Mutating an antibody Fv against XapR

The target was the xanthosine operon regulatory protein XapR from Pseudomonadota: MERTHRIDLKLLRYFLAVAEELHFGRAAARLNMSQPPLSIHIKDLEQQLGTLLFVRHSRSVALTHAGKILMEESRRLLSSANQALARVEQIGGVRRDG

The starting Fv paired heavy chain (HC) and light chain (LC) variable domains: VH: EVQLVESGGGLIQPGGSLRLSCAASGLTLNIYHMHWVRQAPGKGLEWVSVLHYDGSTNYADSVKGRFTISRNNSKNTLYLQMNSLRAEDTAIYYCARHVVLGLDSWGQGTLVTVSS VL: DIQMTQSPSSVSASVGDRVTITCRASQGIDNRLAWYQQKPGKAPQLLIYAASNLESGVPPRFSGSGSGTDFTLTITSLQPEDFASYYCQQVGSDGTITFGGGTKVEIK

A model of the two together, with the target as the first chain:
């Protein structure tokens, strides 16, 4: 089956929260959501990419090599999106810093 | 290969100002949280400041209001502007990259000496 | 404001010994703890992040354990190159950092 994925900026934010916290419960709290839907979203992302992003042991979470790559690429994509939106807001006359 | 190279340290009198630079190679600086950490001669490590990848900042209470962390993305360089320097600011200043609950890459440090 | 209490401040040990260094947080920090090695005249190097995850290239004789407030770094067979100072470090969700006071490990 040919791999088709849709990069949802929301999924990347979910992934980044888990990657930065290395703890699903804290990541879910940071995102104002419960842990089970967050876990499902991460599993969906892993399935779409065809690779694990996290290694889980009983009480620890670590990034895989693929997970480290995605963390860097997600930050690039999100920064780029924010810069693009800021440029559009500048033309509309709305002042925003950042 | 990731490298962080600090510069701009030197001897300065109390009340003076210095700007430290941290030039990065092998990484794009603005996708990481970046820190300054200092170490007085013969003493332990003391955190100074963070610049998050999204541009927000935090500072240790001991430097708040006097130090400003910033970056220039086109030069891939992190800065620490230090104003109103005091003798207790004497230290080696390191820049460091924050990855996954740890500082995984450090520069070699630059010495700042504040004395009359 | 989170205080990190590290002990002992120094230890003398022989090659082959097991060395244990402890770090205590003034309040719960979950797994937000890292360990660093610093050799004289050099920058610190990350050994362990998220309390128990070994950084790439770090020998398996190093291990970290603990969660909440009490954390331990263990070196199971001390080697001559392990002579160094060791620091624990907590990081808050806001990116603020506190270091422990450090432990100097001297080879007898």
């Amino acid at each position: 089956m040919e791999r088709t994925h849709r990069i949802d900026l929301k999924l990347l934010r979910y992934f980044l929260a888990v990657a930065e916290e290395l703890h699903f419960g804290r990541a879910a709290a940071r995102l104002n959501m419960s842990q089970p839907p967050l876990s499902i979203h991460i599993k969906d992302l892993e399935q779409q990419l065809g690779t694990l992003l996290f290694v889980r042991h009983s009480r620890s979470v670590a990034l895989t090599h693929a997970g480290k790559i995605l963390m860097e690429e997600s930050r690039r994509l999100l920064s780029s999106a924010n810069q693009a939106l800021a440029r559009v807001e500048q033309i509309g006359g709305v002042r925003r810093d950042g | 290969e990731v490298q962080l190279v600090e510069s701009g340290g030197g001897l300065i009198q109390p009340g003076g100002s210095l700007r430290l630079s941290c030039a990065a190679s092998g990484l794009t600086l603005n996708i990481y949280h970046m820190h300054w950490v200092r170490q007085a001669p013969g003493k332990g490590l003391e955190w100074v400041s963070v610049l998050h990848y999204d541009g927000s900042t935090n500072y240790a209470d001991s430097v708040k209001g006097r130090f400003t962390i910033s970056r220039n993305n086109s030069k891939n360089t992190l800065y620490l502007q230090m104003n109103s320097l005091r003798a207790e600011d004497t230290a080696i200043y390191y820049c460091a990259r924050h990855v996954v609950l740890g500082l995984d890459s450090w520069g070699q440090g630059t010495l700042v000496t504040v004395s009359s | 404001d989170i205080q990190m209490t590290q002990s002992p401040s120094s230890v003398s040990a022989s090659v082959g010994d097991r060395v244990t260094i402890t770090c205590r947080a003034s309040q719960g920090i979950d797994n937000r703890l890292a360990w660093y090695q610093q050799k004289p005249g050099k920058a610190p190097q990350l050994l362990i992040y998220a309390a128990s995850n070994l950084e790439s290239g770090v020998p398996p004789r190093f291990s970290g354990s603990g969660s909440g407030t009490d954390f331990t770094l263990t070196i199971t067979s001390l080697q001559p190159e392990d002579f160094a100072s060791y620091y624990c470090q907590q990081v808050g969700s806001d990116g603020t950092i506190t270091f422990g006071g450090g432990t100097k490990v001297e080879i007898k």

The site comprised two helical stretches, L16 to R26 (with L22 and H23 in a loop) and K68 to R76, together with R59 and the strand from S60 to L63. Antibody residues are marked HC or LC and numbered sequentially along each chain; unmarked residues belong to XapR. Nothing was tested at the bench, and all structures and changes in binding are a model's predictions.

In the starting complex, HC I31, HC Y32 and HC Y53 lay against the helix bearing E72, R75 and R76. HC V100, HC L101 and LC Y49 surrounded L22, while CDR-L1 met E21 and R26.

The first variant, HC Y53H, was predicted to bind worse than the starting design. The CDR-H2 tyrosine had rested against R75, and with histidine the complex could not be modelled reliably. A broad aromatic ring probably suits the flat guanidinium group of arginine better than a small imidazole does.

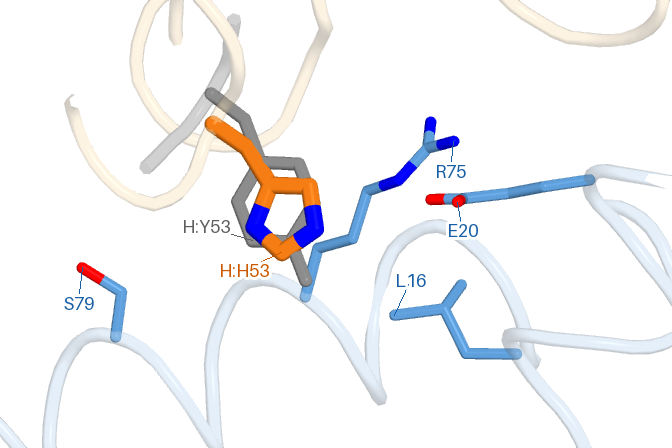
HC Y53H near L16, E20 and R75, with the old side chain gray, the new one orange and target residues blue. Dashes in these pictures mark polar contacts in a single prediction; the text goes by what most predictions agree on, which may be fewer bonds.

Computed binding went down sharply with HC V100G/L101F and LC Y49F/N53E. The first three positions had enclosed L22, and LC N53 had hydrogen-bonded to the V61 backbone. No dependable pose emerged, though glycine may have left a gap in the hydrophobic packing.

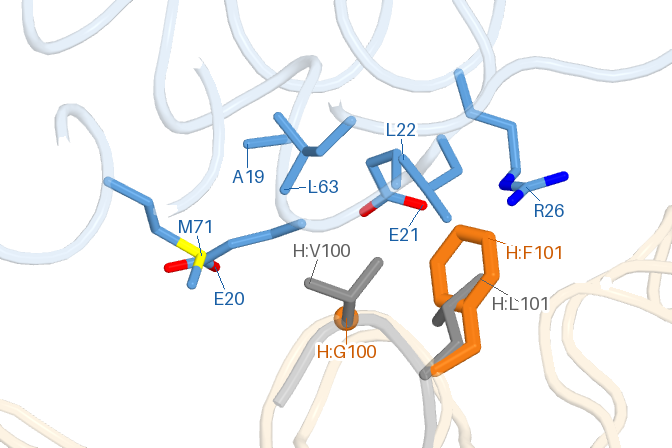
HC V100G/L101F near L22 and M71, overlaid on the earlier pose.

HC I31S with LC R32G was strongly disfavored by the calculation. The isoleucine had covered E72, R75 and R76, and the LC arginine had formed a salt bridge with E21. Shortening both plausibly weakened two separate parts of the interface, and the Fv's placement became uncertain.

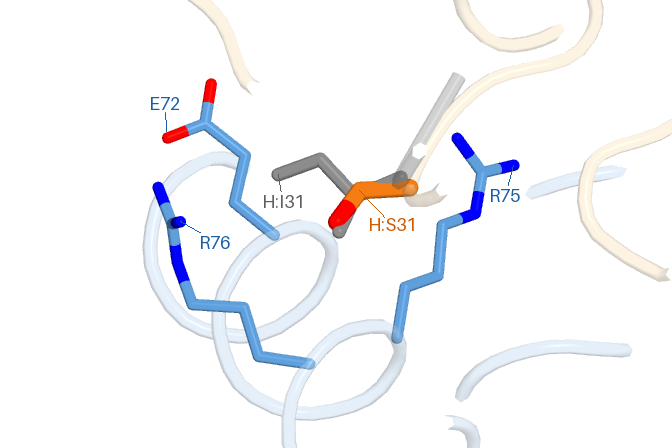
HC I31S beside E72, R75 and R76, superposed on the earlier pose.

For HC Y32F with LC N31Y, predicted affinity was much lower. HC Y32 had hydrogen-bonded to E72, and LC N31 to R26 and the L22 backbone. Phenylalanine lacks the hydroxyl and tyrosine is bulkier than asparagine, but without a trustworthy structure neither could be singled out.

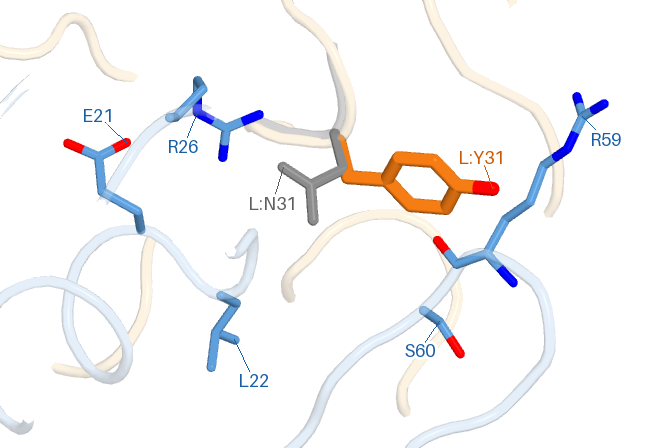
LC N31Y near L22 and R26, placed on the earlier pose.

LC S52L was predicted to bind better. The CDR-L2 serine had only grazed S60, whereas leucine packed against it, suggesting that the longer nonpolar side chain filled spare room at the interface's edge. This variant became the running best.

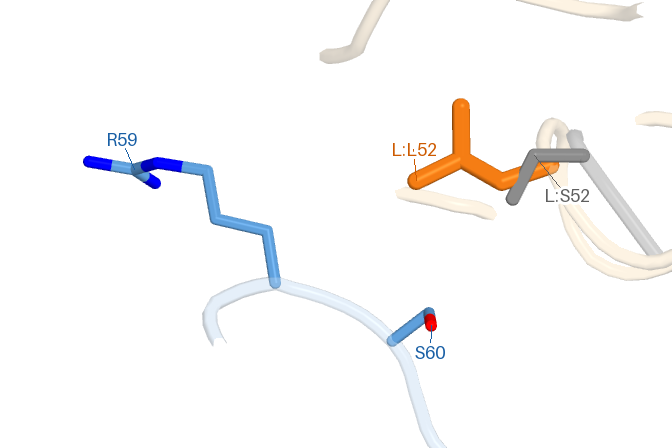
LC S52L beside R59 and S60.

Combining HC I31P/R97E/D104G with LC D30E lowered computed binding greatly and left the pose unresolved. Proline could have distorted CDR-H1, whose backbone hydrogen-bonded to R75 at this position, while glutamate lengthened the LC side chain paired with R26. HC R97 and HC D104 had no persistent target contacts but may have supported CDR-H3.

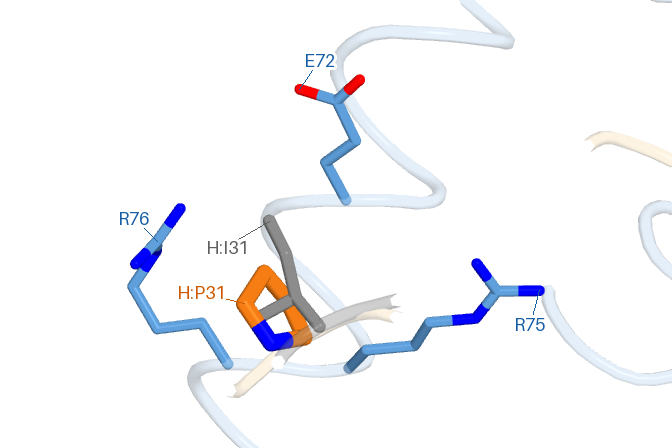
HC I31P next to E72, R75 and R76.

The calculation heavily disfavored HC Y53D/V99N. The tyrosine had leaned on R75, and the CDR-H3 valine had just reached M71 and R75. Although aspartate can pair with arginine, no convincing complex formed, perhaps because the ring's surface mattered more than charge.

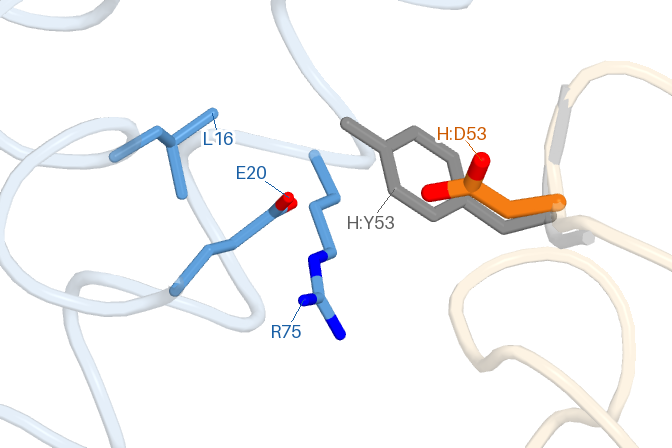
HC Y53D near E20 and R75, overlaid on the earlier pose.

HC I31D/H33R with LC D30W/Y49M was predicted to bind far worse. These mutations altered the packing on R75 and L22, removed a salt bridge to R26 and enlarged a residue that had skimmed E20 and R75. The model settled on no clear arrangement, leaving their separate effects unknown.

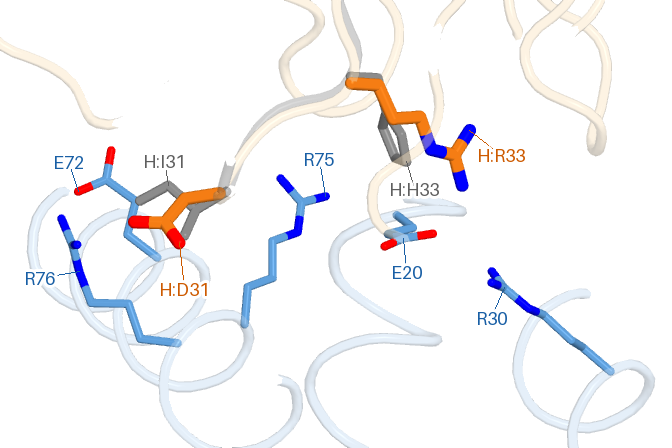
HC I31D/H33R near E20, E72 and R75, set on the earlier pose.

Predicted affinity was far lower for HC Y32H/Y53R, which replaced the tyrosines contacting E72 and R75. Histidine may have been too short to reach E72, and the new arginine may have repelled R75, although the geometry was too doubtful to confirm either idea.

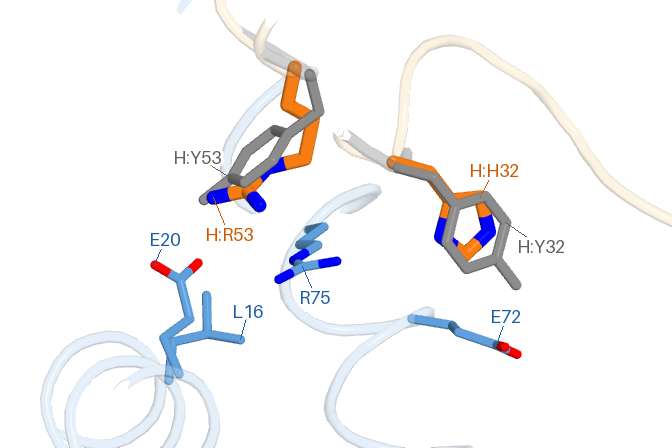
HC Y32H/Y53R near E72 and R75, superposed on the earlier pose.

With HC H33Y/Y53Q, computed binding went down steeply. A larger ring replaced the histidine bordering E20 and R75, while flexible glutamine replaced the ring lying on R75. The Fv could not be positioned with confidence, so any transfer of packing between the two positions went unseen.

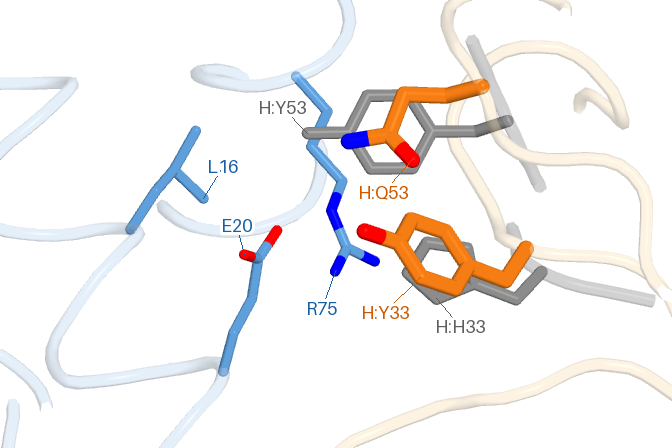
HC H33Y/Y53Q near L16, E20 and R75.

HC Y32A alone was predicted to bind much worse. The tyrosine had both packed against E72 and hydrogen-bonded to it, and alanine yielded no credible pose. As a single mutation, this tied the loss to that side chain, though not specifically to its ring or hydroxyl.

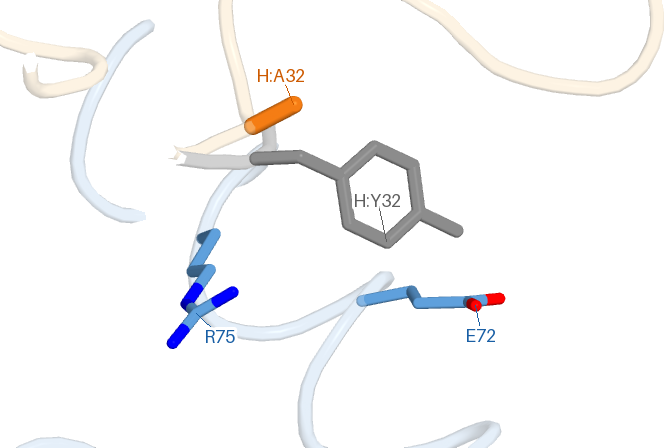
HC Y32A near E72 and R75, placed on the earlier pose.

HC I31R/Y53F/V99E with LC N53R was strongly disfavored. The mutations put a positive charge where isoleucine had touched R75 and R76, trimmed a hydroxyl near R75, placed an acid near M71 and replaced the amide bonded to V61. Repulsion may have contributed, but the pose was too uncertain to tell.

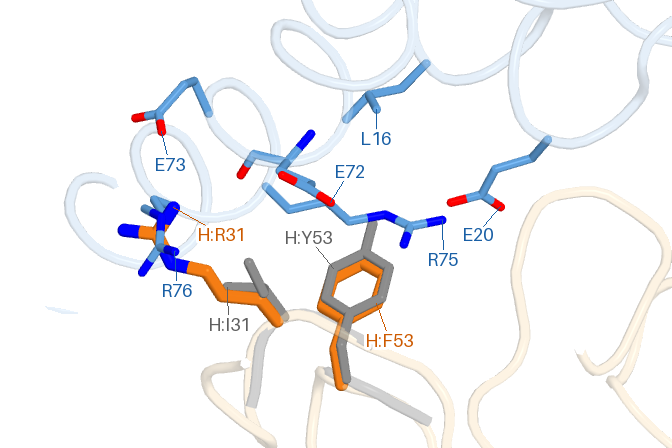
HC I31R/Y53F near E72, R75 and R76, overlaid on the earlier pose.

Computed binding went down markedly for HC D104S with LC N31K/Y49L/L52E, and no reliable complex was found. The HC aspartate had made no lasting target contact, but the LC residues had engaged L22, R26 and S60. Lysine near R26 and loss of the leucine on S60 were both plausible costs.

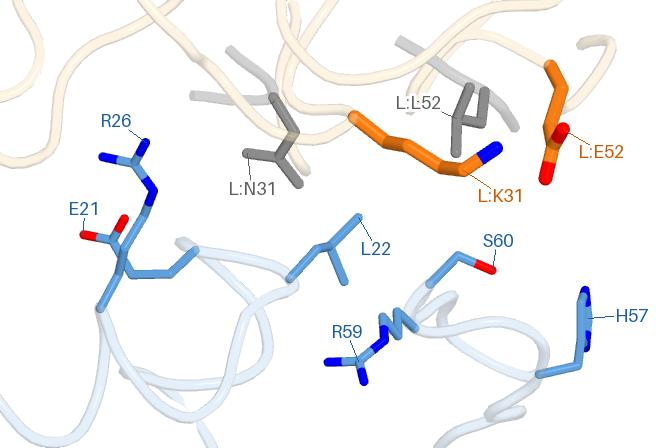
LC N31K/L52E near L22, R26 and S60.

HC Y32F with LC D30N/N31H/N53V had much lower predicted affinity. All four original residues had made polar contacts, with E72, R26 or the backbones of L22 and V61. Phenylalanine and valine side chains cannot hydrogen-bond, which might partly explain why the pose was no longer well defined.

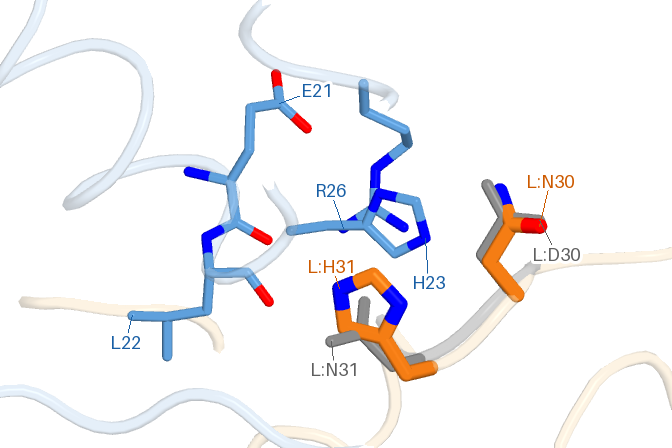
LC D30N/N31H near L22, H23 and R26, set on the earlier pose.

The calculation favored HC I31L/V99F/V100T with LC D30T. HC L31 kept the isoleucine's contacts, and HC F99 packed on L63, K68 and M71, where valine had only brushed M71 and R75. HC T100 touched M71 as well as L22, whereas valine in the running best had packed only on L22. LC T30 exchanged the salt bridge to R26 for a hydrogen bond. The ring's added nonpolar contact was a likely contributor, though no mutation was isolated. All four were carried into the new running best.

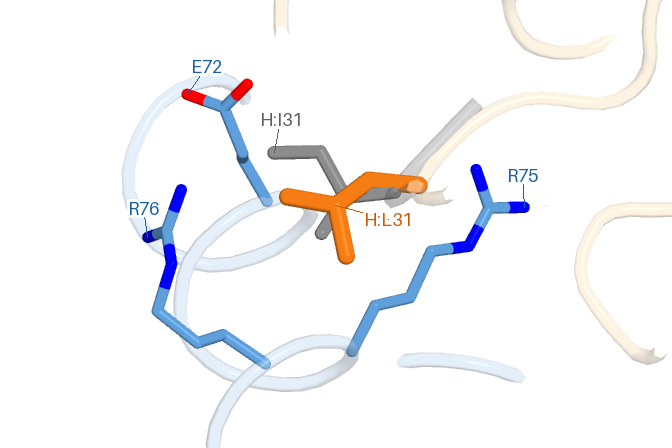
HC I31L against E72, R75 and R76.

HC N30S/F99E was predicted to bind worse. Neither residue at HC position 30 held a target contact. HC E99 gave up the packing on L63, K68 and M71 and hydrogen-bonded to Y14 and H41 in a different pose, suggesting that a carboxylate suited the original patch poorly.

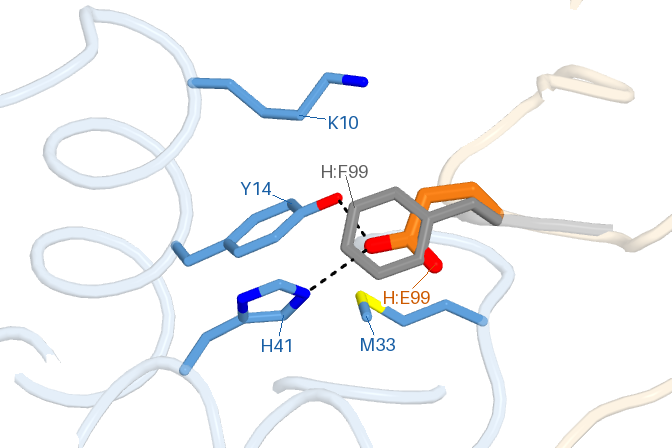
HC F99E near Y14 and H41, with the old binder laid onto the new pose.

Predicted affinity was also lower with LC Y49K. The framework tyrosine had lain against L22, while lysine found no stable partner on the target. A flexible, charged side chain was presumably a poorer cover for leucine.

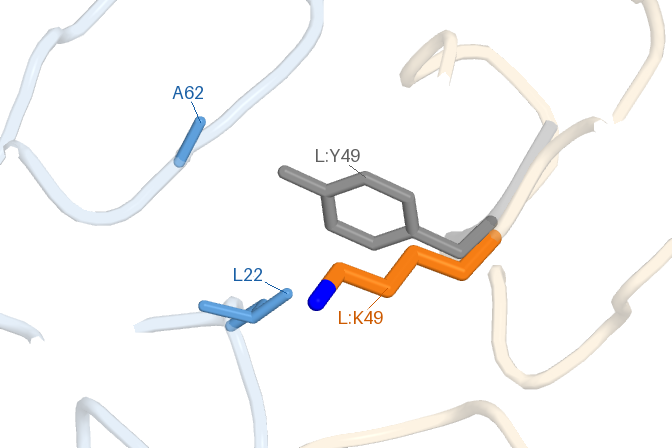
LC Y49K near L22 and A62.

Computed binding went up with HC H98R and LC S93D. Neither original residue had engaged the target consistently, nor did HC R98, but LC D93 in CDR-L3 formed a salt bridge with R26 despite lying near the like-charged E21. Elsewhere, HC H33 gained a hydrogen bond to E20, and HC F99 traded L63 for E72 and gained a backbone hydrogen bond to R75. HC L31 lost E72, and LC T30 lost its hydrogen bond to R26. The salt bridge probably helped, although an indirect effect of HC R98 remained possible. Both mutations were kept.

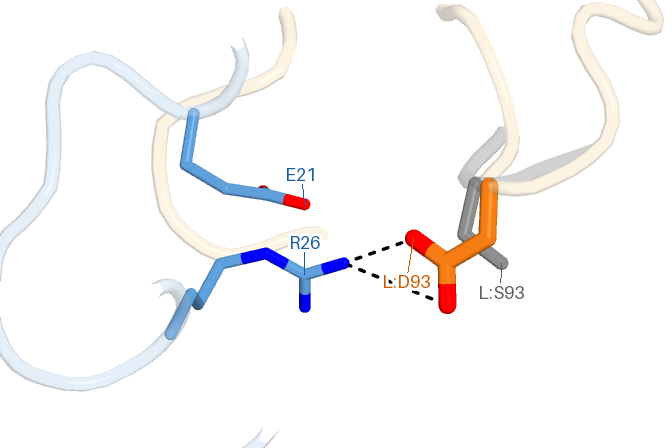
LC S93D beside E21 and R26.

The best design overall carried HC I31L/H98R/V99F/V100T and LC D30T/S52L/S93D. It was predicted to bind far better than the starting Fv, with a confidently modelled interface: VH: EVQLVESGGGLIQPGGSLRLSCAASGLTLNLYHMHWVRQAPGKGLEWVSVLHYDGSTNYADSVKGRFTISRNNSKNTLYLQMNSLRAEDTAIYYCARRFTLGLDSWGQGTLVTVSS VL: DIQMTQSPSSVSASVGDRVTITCRASQGITNRLAWYQQKPGKAPQLLIYAALNLESGVPPRFSGSGSGTDFTLTITSLQPEDFASYYCQQVGDDGTITFGGGTKVEIK

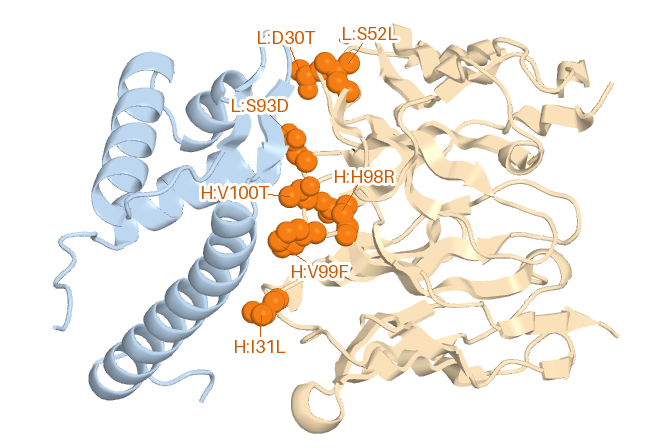
The final complex, with XapR pale blue, the Fv pale orange and side chains differing from the start as orange spheres.

Against XapR, the predictions favored broad packing along the helix from K68 to R76: tyrosine at HC 32 for E72, tyrosine at HC 53 for R75, a branched aliphatic residue at HC 31 for R75 and R76, and phenylalanine at HC 99 for K68, M71 and E72. L22 was covered by HC T100, HC L101, LC Y49 and LC A50, with LC L52 extending the packing to R59 and S60. The favored design also placed LC R32 opposite E21, LC D93 opposite R26 and HC H33 by E20, and kept asparagines at LC 31 and LC 53 for the target's backbone.

Single mutations gave the clearest support for leucine at LC 52 and for keeping the tyrosines at HC 32, HC 53 and LC 49. On grouped evidence only, the predictions also argued against small or charged residues at HC 31, polar or acidic ones at HC 99, and replacing the two asparagines.